Scientist: The target is the betaproteobacterial ribosome maturation factor RimM: MSAENNSTTQLVPMGKVGRPYGLTGAVHLYPYSQDAQTLLKSKTLLIGAVTFDVTRSRRHGDSIVAQLVGVDSPEAAAKLTNKEVLVDRALFAALPDGEYYWLDLIGLTCTNGDRVFGEISEIFESGAHPILRVKQASGVDELIPFVDAIVRSVSLAERRVDVDWEGLE

The starting nanobody, numbered sequentially along its chain: EVKLVESGGGLVQPGGSLRLSCAASGSISRMLIMGWYRQTPGKQRDLVADIFSNGHPLYGDSVKGRFTISRDNTKNTVYLQMNSLKPEDTAVYYCYGMYRSGEDYWGQGTQVTVSS

Colleague: Every structure and binding effect here is predicted, and none is measured.

Scientist: The first mutant is R100S, in the binder's CDR3, where the arginine rests against the target's L168. Does it leave predicted affinity intact?

Colleague: Predicted affinity actually increases, making this the incumbent, the design we build on. S100 only grazes target L143 and L168, and binder M98 loses target F124. Perhaps a long, charged side chain is awkward beside those leucines.

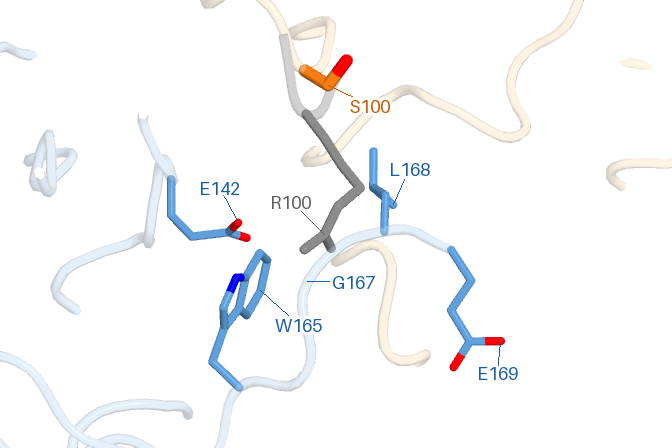
R100S near target W165 and L168, with the old side chain gray, the new one orange and target residues blue. Here and below, any dashes link polar atoms that lie close in one sampled model; the text counts only contacts that most of the models share.

Scientist: Next, R30N in CDR1 with S53Y in CDR2. Both old residues brush target L168, and S53 also brushes W165. Is it true that this mutant is predicted to bind more poorly than the incumbent?

Colleague: Yes, so the incumbent stays. Y53 packs against target W165 and L168, but N30 makes no lasting contact and binder F52 loses target I150. Either mutation could be responsible.

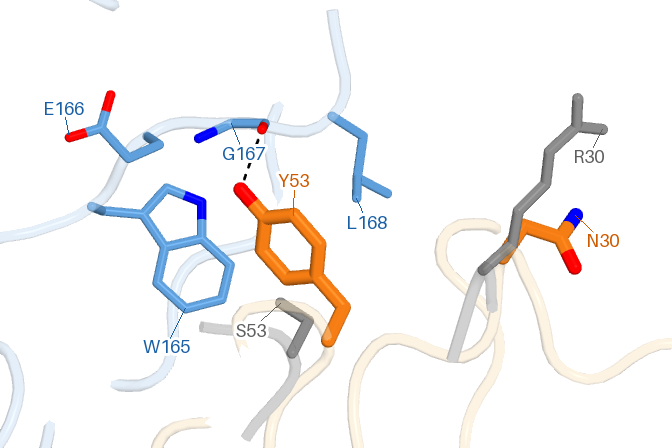
S53Y and R30N near target W165 and L168.

Scientist: Take R30F, F52Y, N54S and Y96D together. R30 grazes target L168, and N54 grazes I150, D164 and W165. In CDR2, F52 lies against target H129, P145, V147 and I150, while CDR3's Y96 packs and hydrogen-bonds at S126 and G127. What's the predicted effect, in brief?

Colleague: Strongly negative, with no reliable binding pose. Aspartate probably cannot replace the ring covering the target's loop, though the four mutations can't be separated.

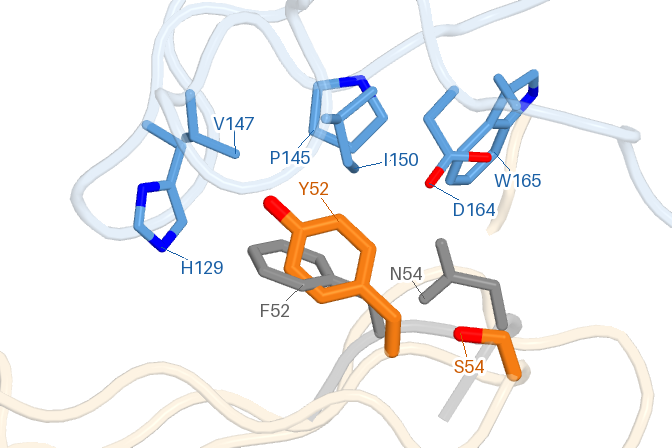
F52Y and N54S on the earlier pose, near target H129, P145 and W165.

Scientist: Now F52Y, S53L and D104Q. F52 and S53 sit as before, and D104 in CDR3 skims target S126. Does predicted binding improve on the incumbent?

Colleague: No, it declines. Y52 keeps its packing and hydrogen-bonds to target H129, L53 meets W165 and L168, and Q104 leans on S126. Those added contacts don't explain the loss.

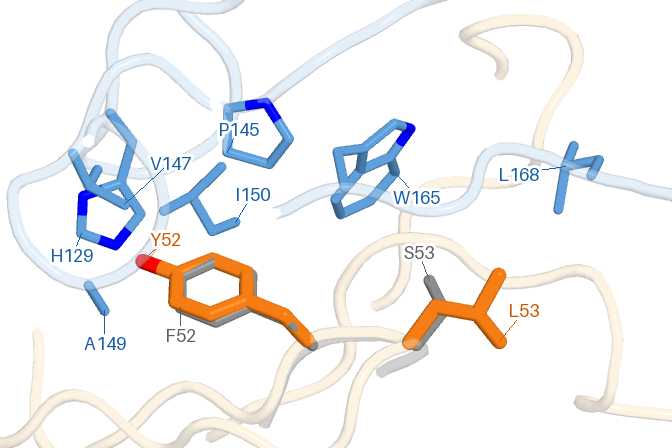
F52Y and S53L near target H129, W165 and L168.

Scientist: For F52Y alone, on the ring beside target H129, P145, V147 and I150, which way does predicted binding move?

Colleague: Downward. Y52 keeps those neighbors and hydrogen-bonds to H129. Binder I33 also gains H129, and binder D104 bonds to target S126. In this setting, burying a hydroxyl among mostly nonpolar residues may cost more than its bond repays.

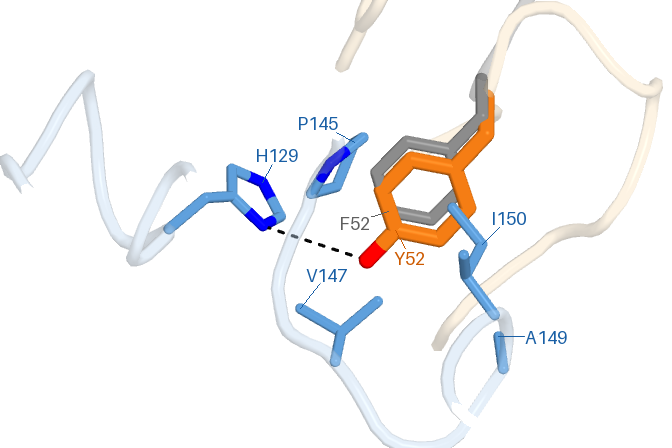
F52Y near target H129, P145, V147 and I150.

Scientist: Consider D50E, N54D and L58F in CDR2, plus D104E. D50 hydrogen-bonds to target H129, which L58 brushes. N54 lightly touches target I150, D164 and W165, and D104 skims S126. Does predicted affinity survive?

Colleague: No, it drops steeply, and no convincing pose emerges. Glutamate might overshoot H129, or the new acid at 54 might repel target D164, but neither is tested alone.

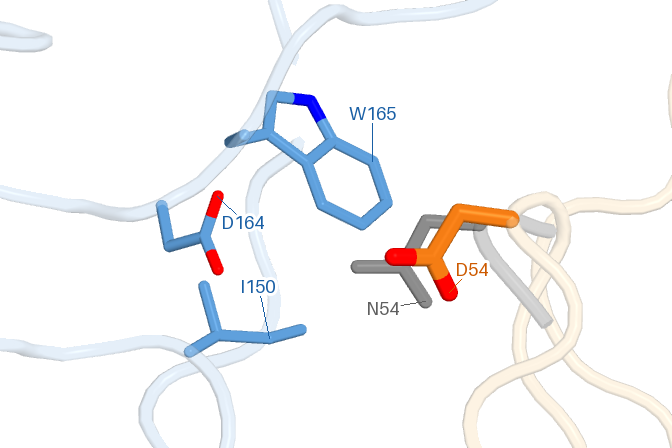
N54D on the earlier pose, near target I150, D164 and W165.

Scientist: What about F52Y with just D104Q, changing the ring at target H129, P145, V147 and I150 and the acid near S126? Is modelled binding poorer than the incumbent's?

Colleague: It is. Q104 packs against target S126, while Y52 keeps P145, V147 and I150 but loses H129. The tyrosine is the likelier cause, since it hurts by itself.

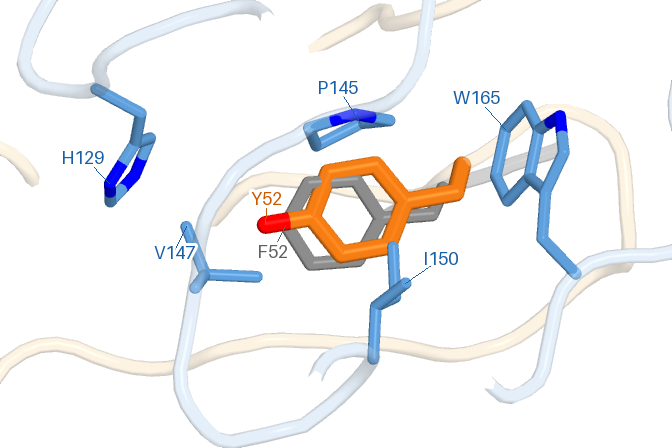
F52Y near target H129, P145, V147 and I150.

Scientist: Then D104Q alone, replacing the aspartate at the edge of target S126. What's the predicted effect?

Colleague: Neutral, so the incumbent stands. Q104 packs against target S126 and hydrogen-bonds to the E125 backbone. The new bond may merely replace one with water.

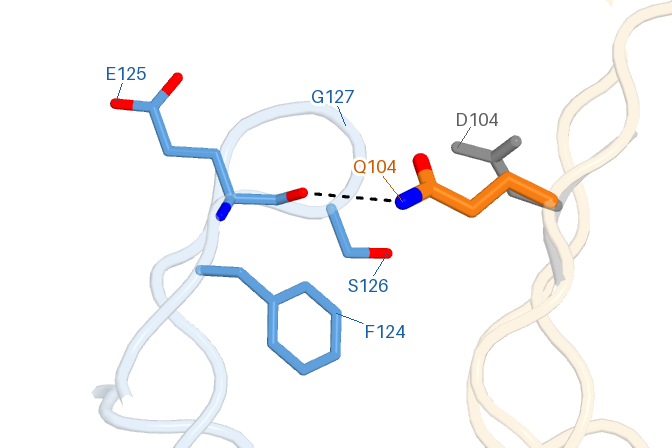
D104Q near target E125 and S126.

Scientist: D50G and S100G remove two side chains, one hydrogen-bonded to target H129 and one grazing L143 and L168. Is predicted binding better than the incumbent's?

Colleague: No, it is far weaker, and the pose is unreliable. Glycine at 50 gives up the H129 bond, and both glycines could loosen the binder's backbone.

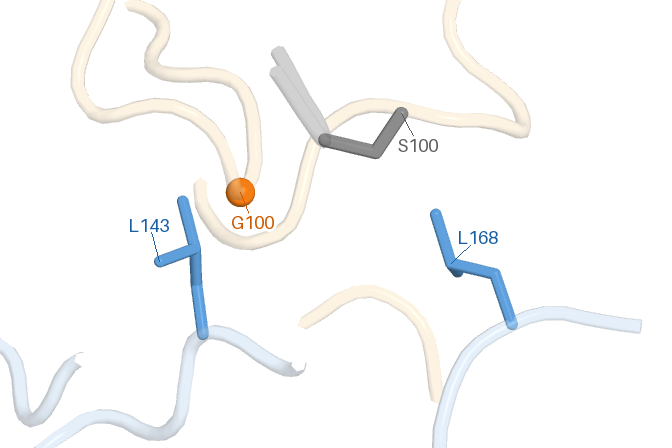
S100G on the earlier pose, near target L143 and L168.

Scientist: This mutant reworks CDR2 with F52Y, N54Y, H56D and L58W. F52 occupies its usual patch, N54 skims target I150, D164 and W165, H56 has no stable partner, and L58 brushes target H129. Which direction does predicted binding take?

Colleague: Sharply downward, with no trustworthy pose. Three larger side chains may crowd the loop, and D56 adds an acid near an already acidic target, but the cause is unresolved.

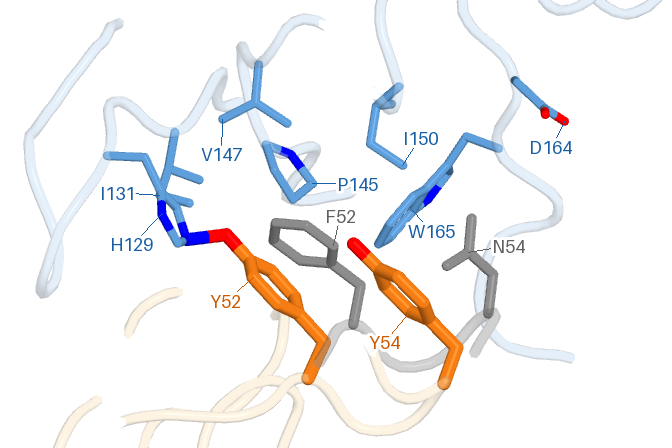
F52Y and N54Y near target H129, I150, D164 and W165.

Scientist: Try S53L with M98L. S53 just reaches target W165 and L168, and M98 in CDR3 rests on target I131. Is predicted affinity preserved?

Colleague: It actually rises, giving a new incumbent. L53 packs against target W165 and L168, and L98 against S126 and I131. Binder Y96 swaps its backbone bond from target G127 to S126, and binder D104 bonds to S126 too. Better nonpolar packing is plausible, though neither leucine earns sole credit.

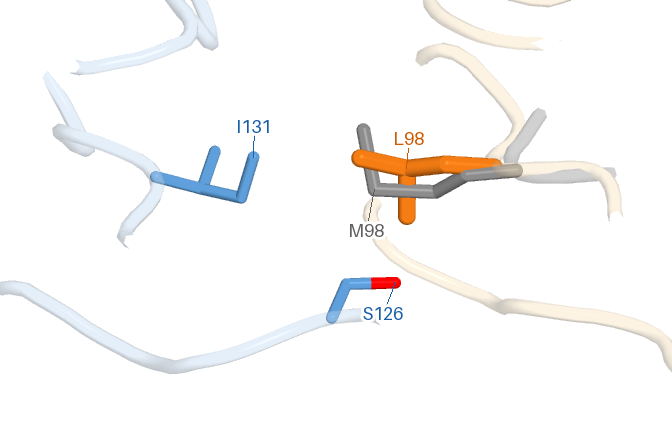
M98L near target S126 and I131.

Scientist: Next come I33T and S100T. I33, in CDR1, sits against target P145, and S100 still grazes L143 and L168. Is this one expected to bind more poorly?

Colleague: Yes, much more poorly. T100 packs against target L168, but T33 loses steady contact, and the new bonds to target S126 disappear as binder Y96 returns to G127. Position 33 may need a nonpolar side chain, or 100 may dislike branching.

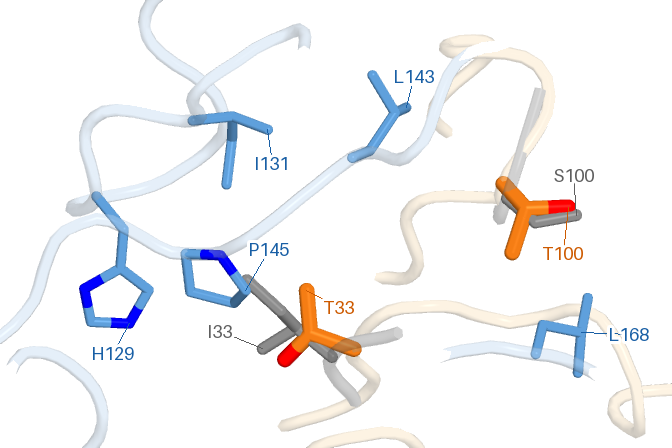
S100T and I33T near target L143, P145 and L168.

Scientist: Now I28T, H56F and D104Q. I28 in CDR1 has no regular target contact, H56 brushes target A149 and D164, and D104 hydrogen-bonds to S126. What's the predicted effect?

Colleague: Positive, and it becomes the incumbent. F56 packs against target I150 and W165, Q104 bonds to the E125 backbone, and T28 stays clear. The pose shifts: binder F52 trades target V147 for I131 and W165, binder N54 gains W165, and binder L32 and I33 lose W165 and P145 respectively. A phenyl ring on that hydrophobic patch is a plausible driver, though it isn't isolated.

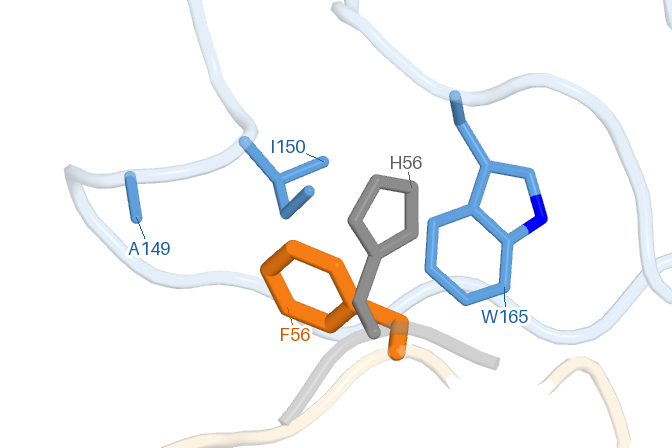
H56F near target A149, I150 and W165, with the old binder laid onto the new pose.

Scientist: L98F enlarges a leucine that now lies against target S126. Does modelled binding improve?

Colleague: No, it declines. F98 reaches target F124 and L143, and binder Y96 bonds to S126, but binder Q104 loses its bond to the target's E125 backbone. The larger ring may nudge CDR3 out of place.

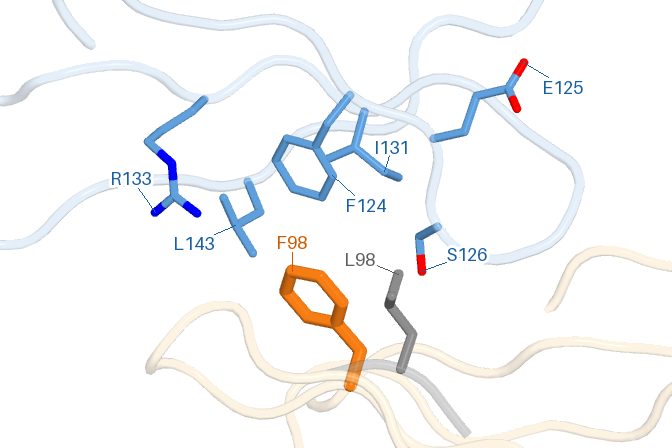
L98F near target F124, S126 and L143.

Scientist: Combine L32V, F56N and L98F. L32 in CDR1 contacts target L143 and L168, F56 covers I150 and W165, and L98 meets S126. Which way does predicted binding go?

Colleague: Down, and the pose moves. V32 lands on target P145 and W165, N56 bonds to the A149 backbone, and F98 touches F124, S126, I131 and L143. Binder F52 loses target I131 and W165, and binder N54 loses its bond to G167. L98F already hurts alone, and losing the ring at 56 may contribute.

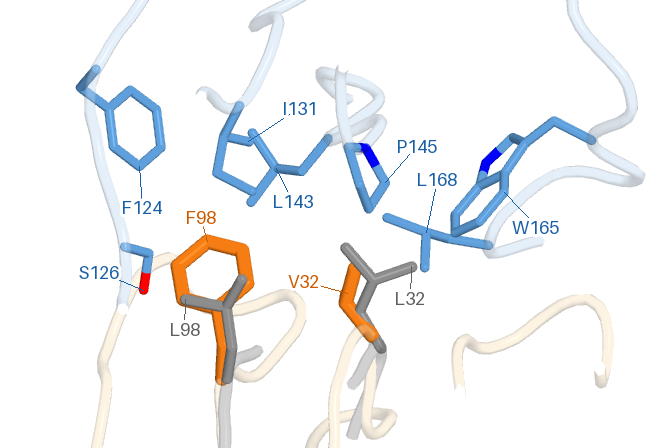
L98F and L32V near target F124, L143 and W165, with the old binder laid onto the new pose.

Scientist: Pair F56N with Y96K. F56 covers target I150 and W165, while Y96 lies on G127 and bonds to its backbone. Does predicted affinity hold?

Colleague: No, it falls heavily. N56 hardly reaches target A149. K96 keeps the G127 packing and bonds to S126, but binder N54 loses target G167 and L168. Polar side chains probably replace these two rings poorly.

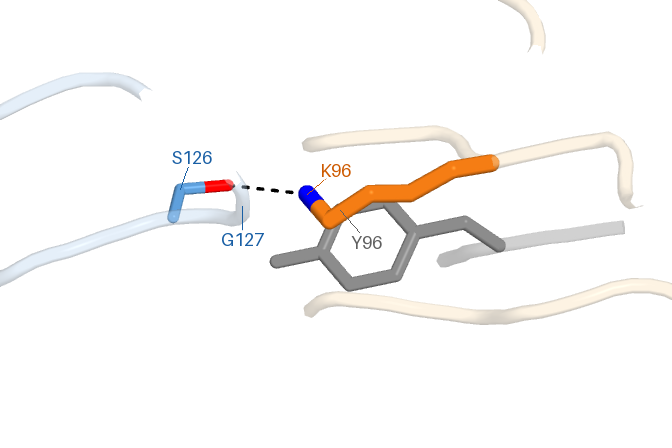
Y96K near target S126 and G127.

Scientist: Take L32V, I33L, F52Y and, in CDR2, P57I. L32 contacts target L143 and L168, and I33 skims S126, H129 and I131. F52 now packs against target H129, I131, P145 and W165, and P57 has no steady partner. Is predicted binding poorer than the incumbent's?

Colleague: No, it is stronger, and this mutant takes over. V32 and L33 keep the same neighbors, and I57 stays clear. Y52 gives up target I131 but hydrogen-bonds to H129. Binder R30 gains a salt bridge with target E169, and binder L98 gains F124. The shifted pose may accommodate the hydroxyl better, or the other mutations may outweigh its cost.

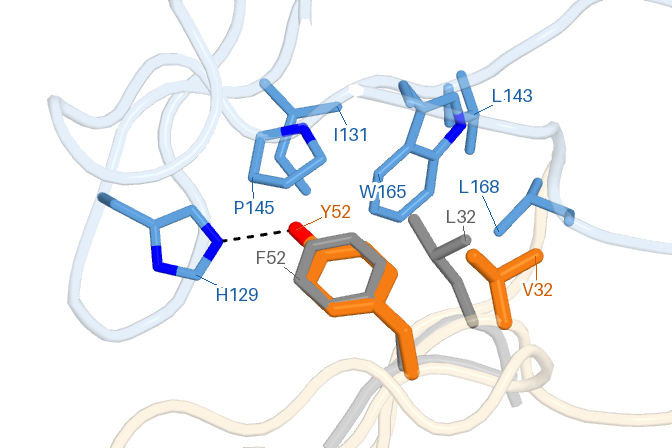
F52Y and L32V near target H129, L143, W165 and L168.

Scientist: Which design is best overall?

Colleague: That one, with a confidently modelled interface and far better predicted binding than the start. It carries I28T, L32V, I33L, F52Y, S53L, H56F, P57I, M98L, R100S and D104Q.

Its sequence is: EVKLVESGGGLVQPGGSLRLSCAASGSTSRMVLMGWYRQTPGKQRDLVADIYLNGFILYGDSVKGRFTISRDNTKNTVYLQMNSLKPEDTAVYYCYGLYSSGEQYWGQGTQVTVSS

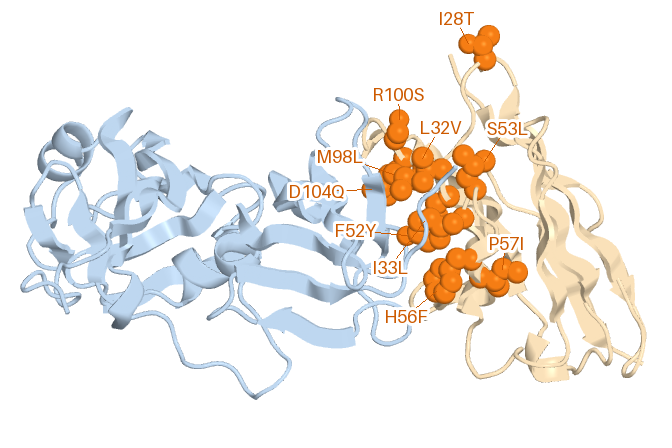
The final complex, with the target pale blue, the binder pale orange and side chains that differ from the start as orange spheres.

Scientist: So what does this target want from a binder?

Colleague: The predictions favor nonpolar cover for its hydrophobic face: binder F56 over target P145, A149, I150 and W165, another ring at binder 52 beside target H129, and aliphatic residues at binder 32 and 98 against target L143, L168 and F124. Tyrosine at 52 depends on context, as it loses to phenylalanine in the earlier pose.

They also favor bonds to the target's backbone, from binder Y37 in the framework to A128, Y96 to G127, N54 to G167 and Q104 to E125, although Q104 is neutral when tried alone. Serine suits binder 100, whose backbone joins that of S101 in bonding to target R133, and binder R30 pairs with target E169.

The clearest thing they argue against is phenylalanine at binder 98. Replacing D50 or Y96, or putting asparagine or aspartate at 56 or threonine at 33, also looks risky, though that evidence comes only from combined mutations. Extra contacts alone do not guarantee better predicted binding.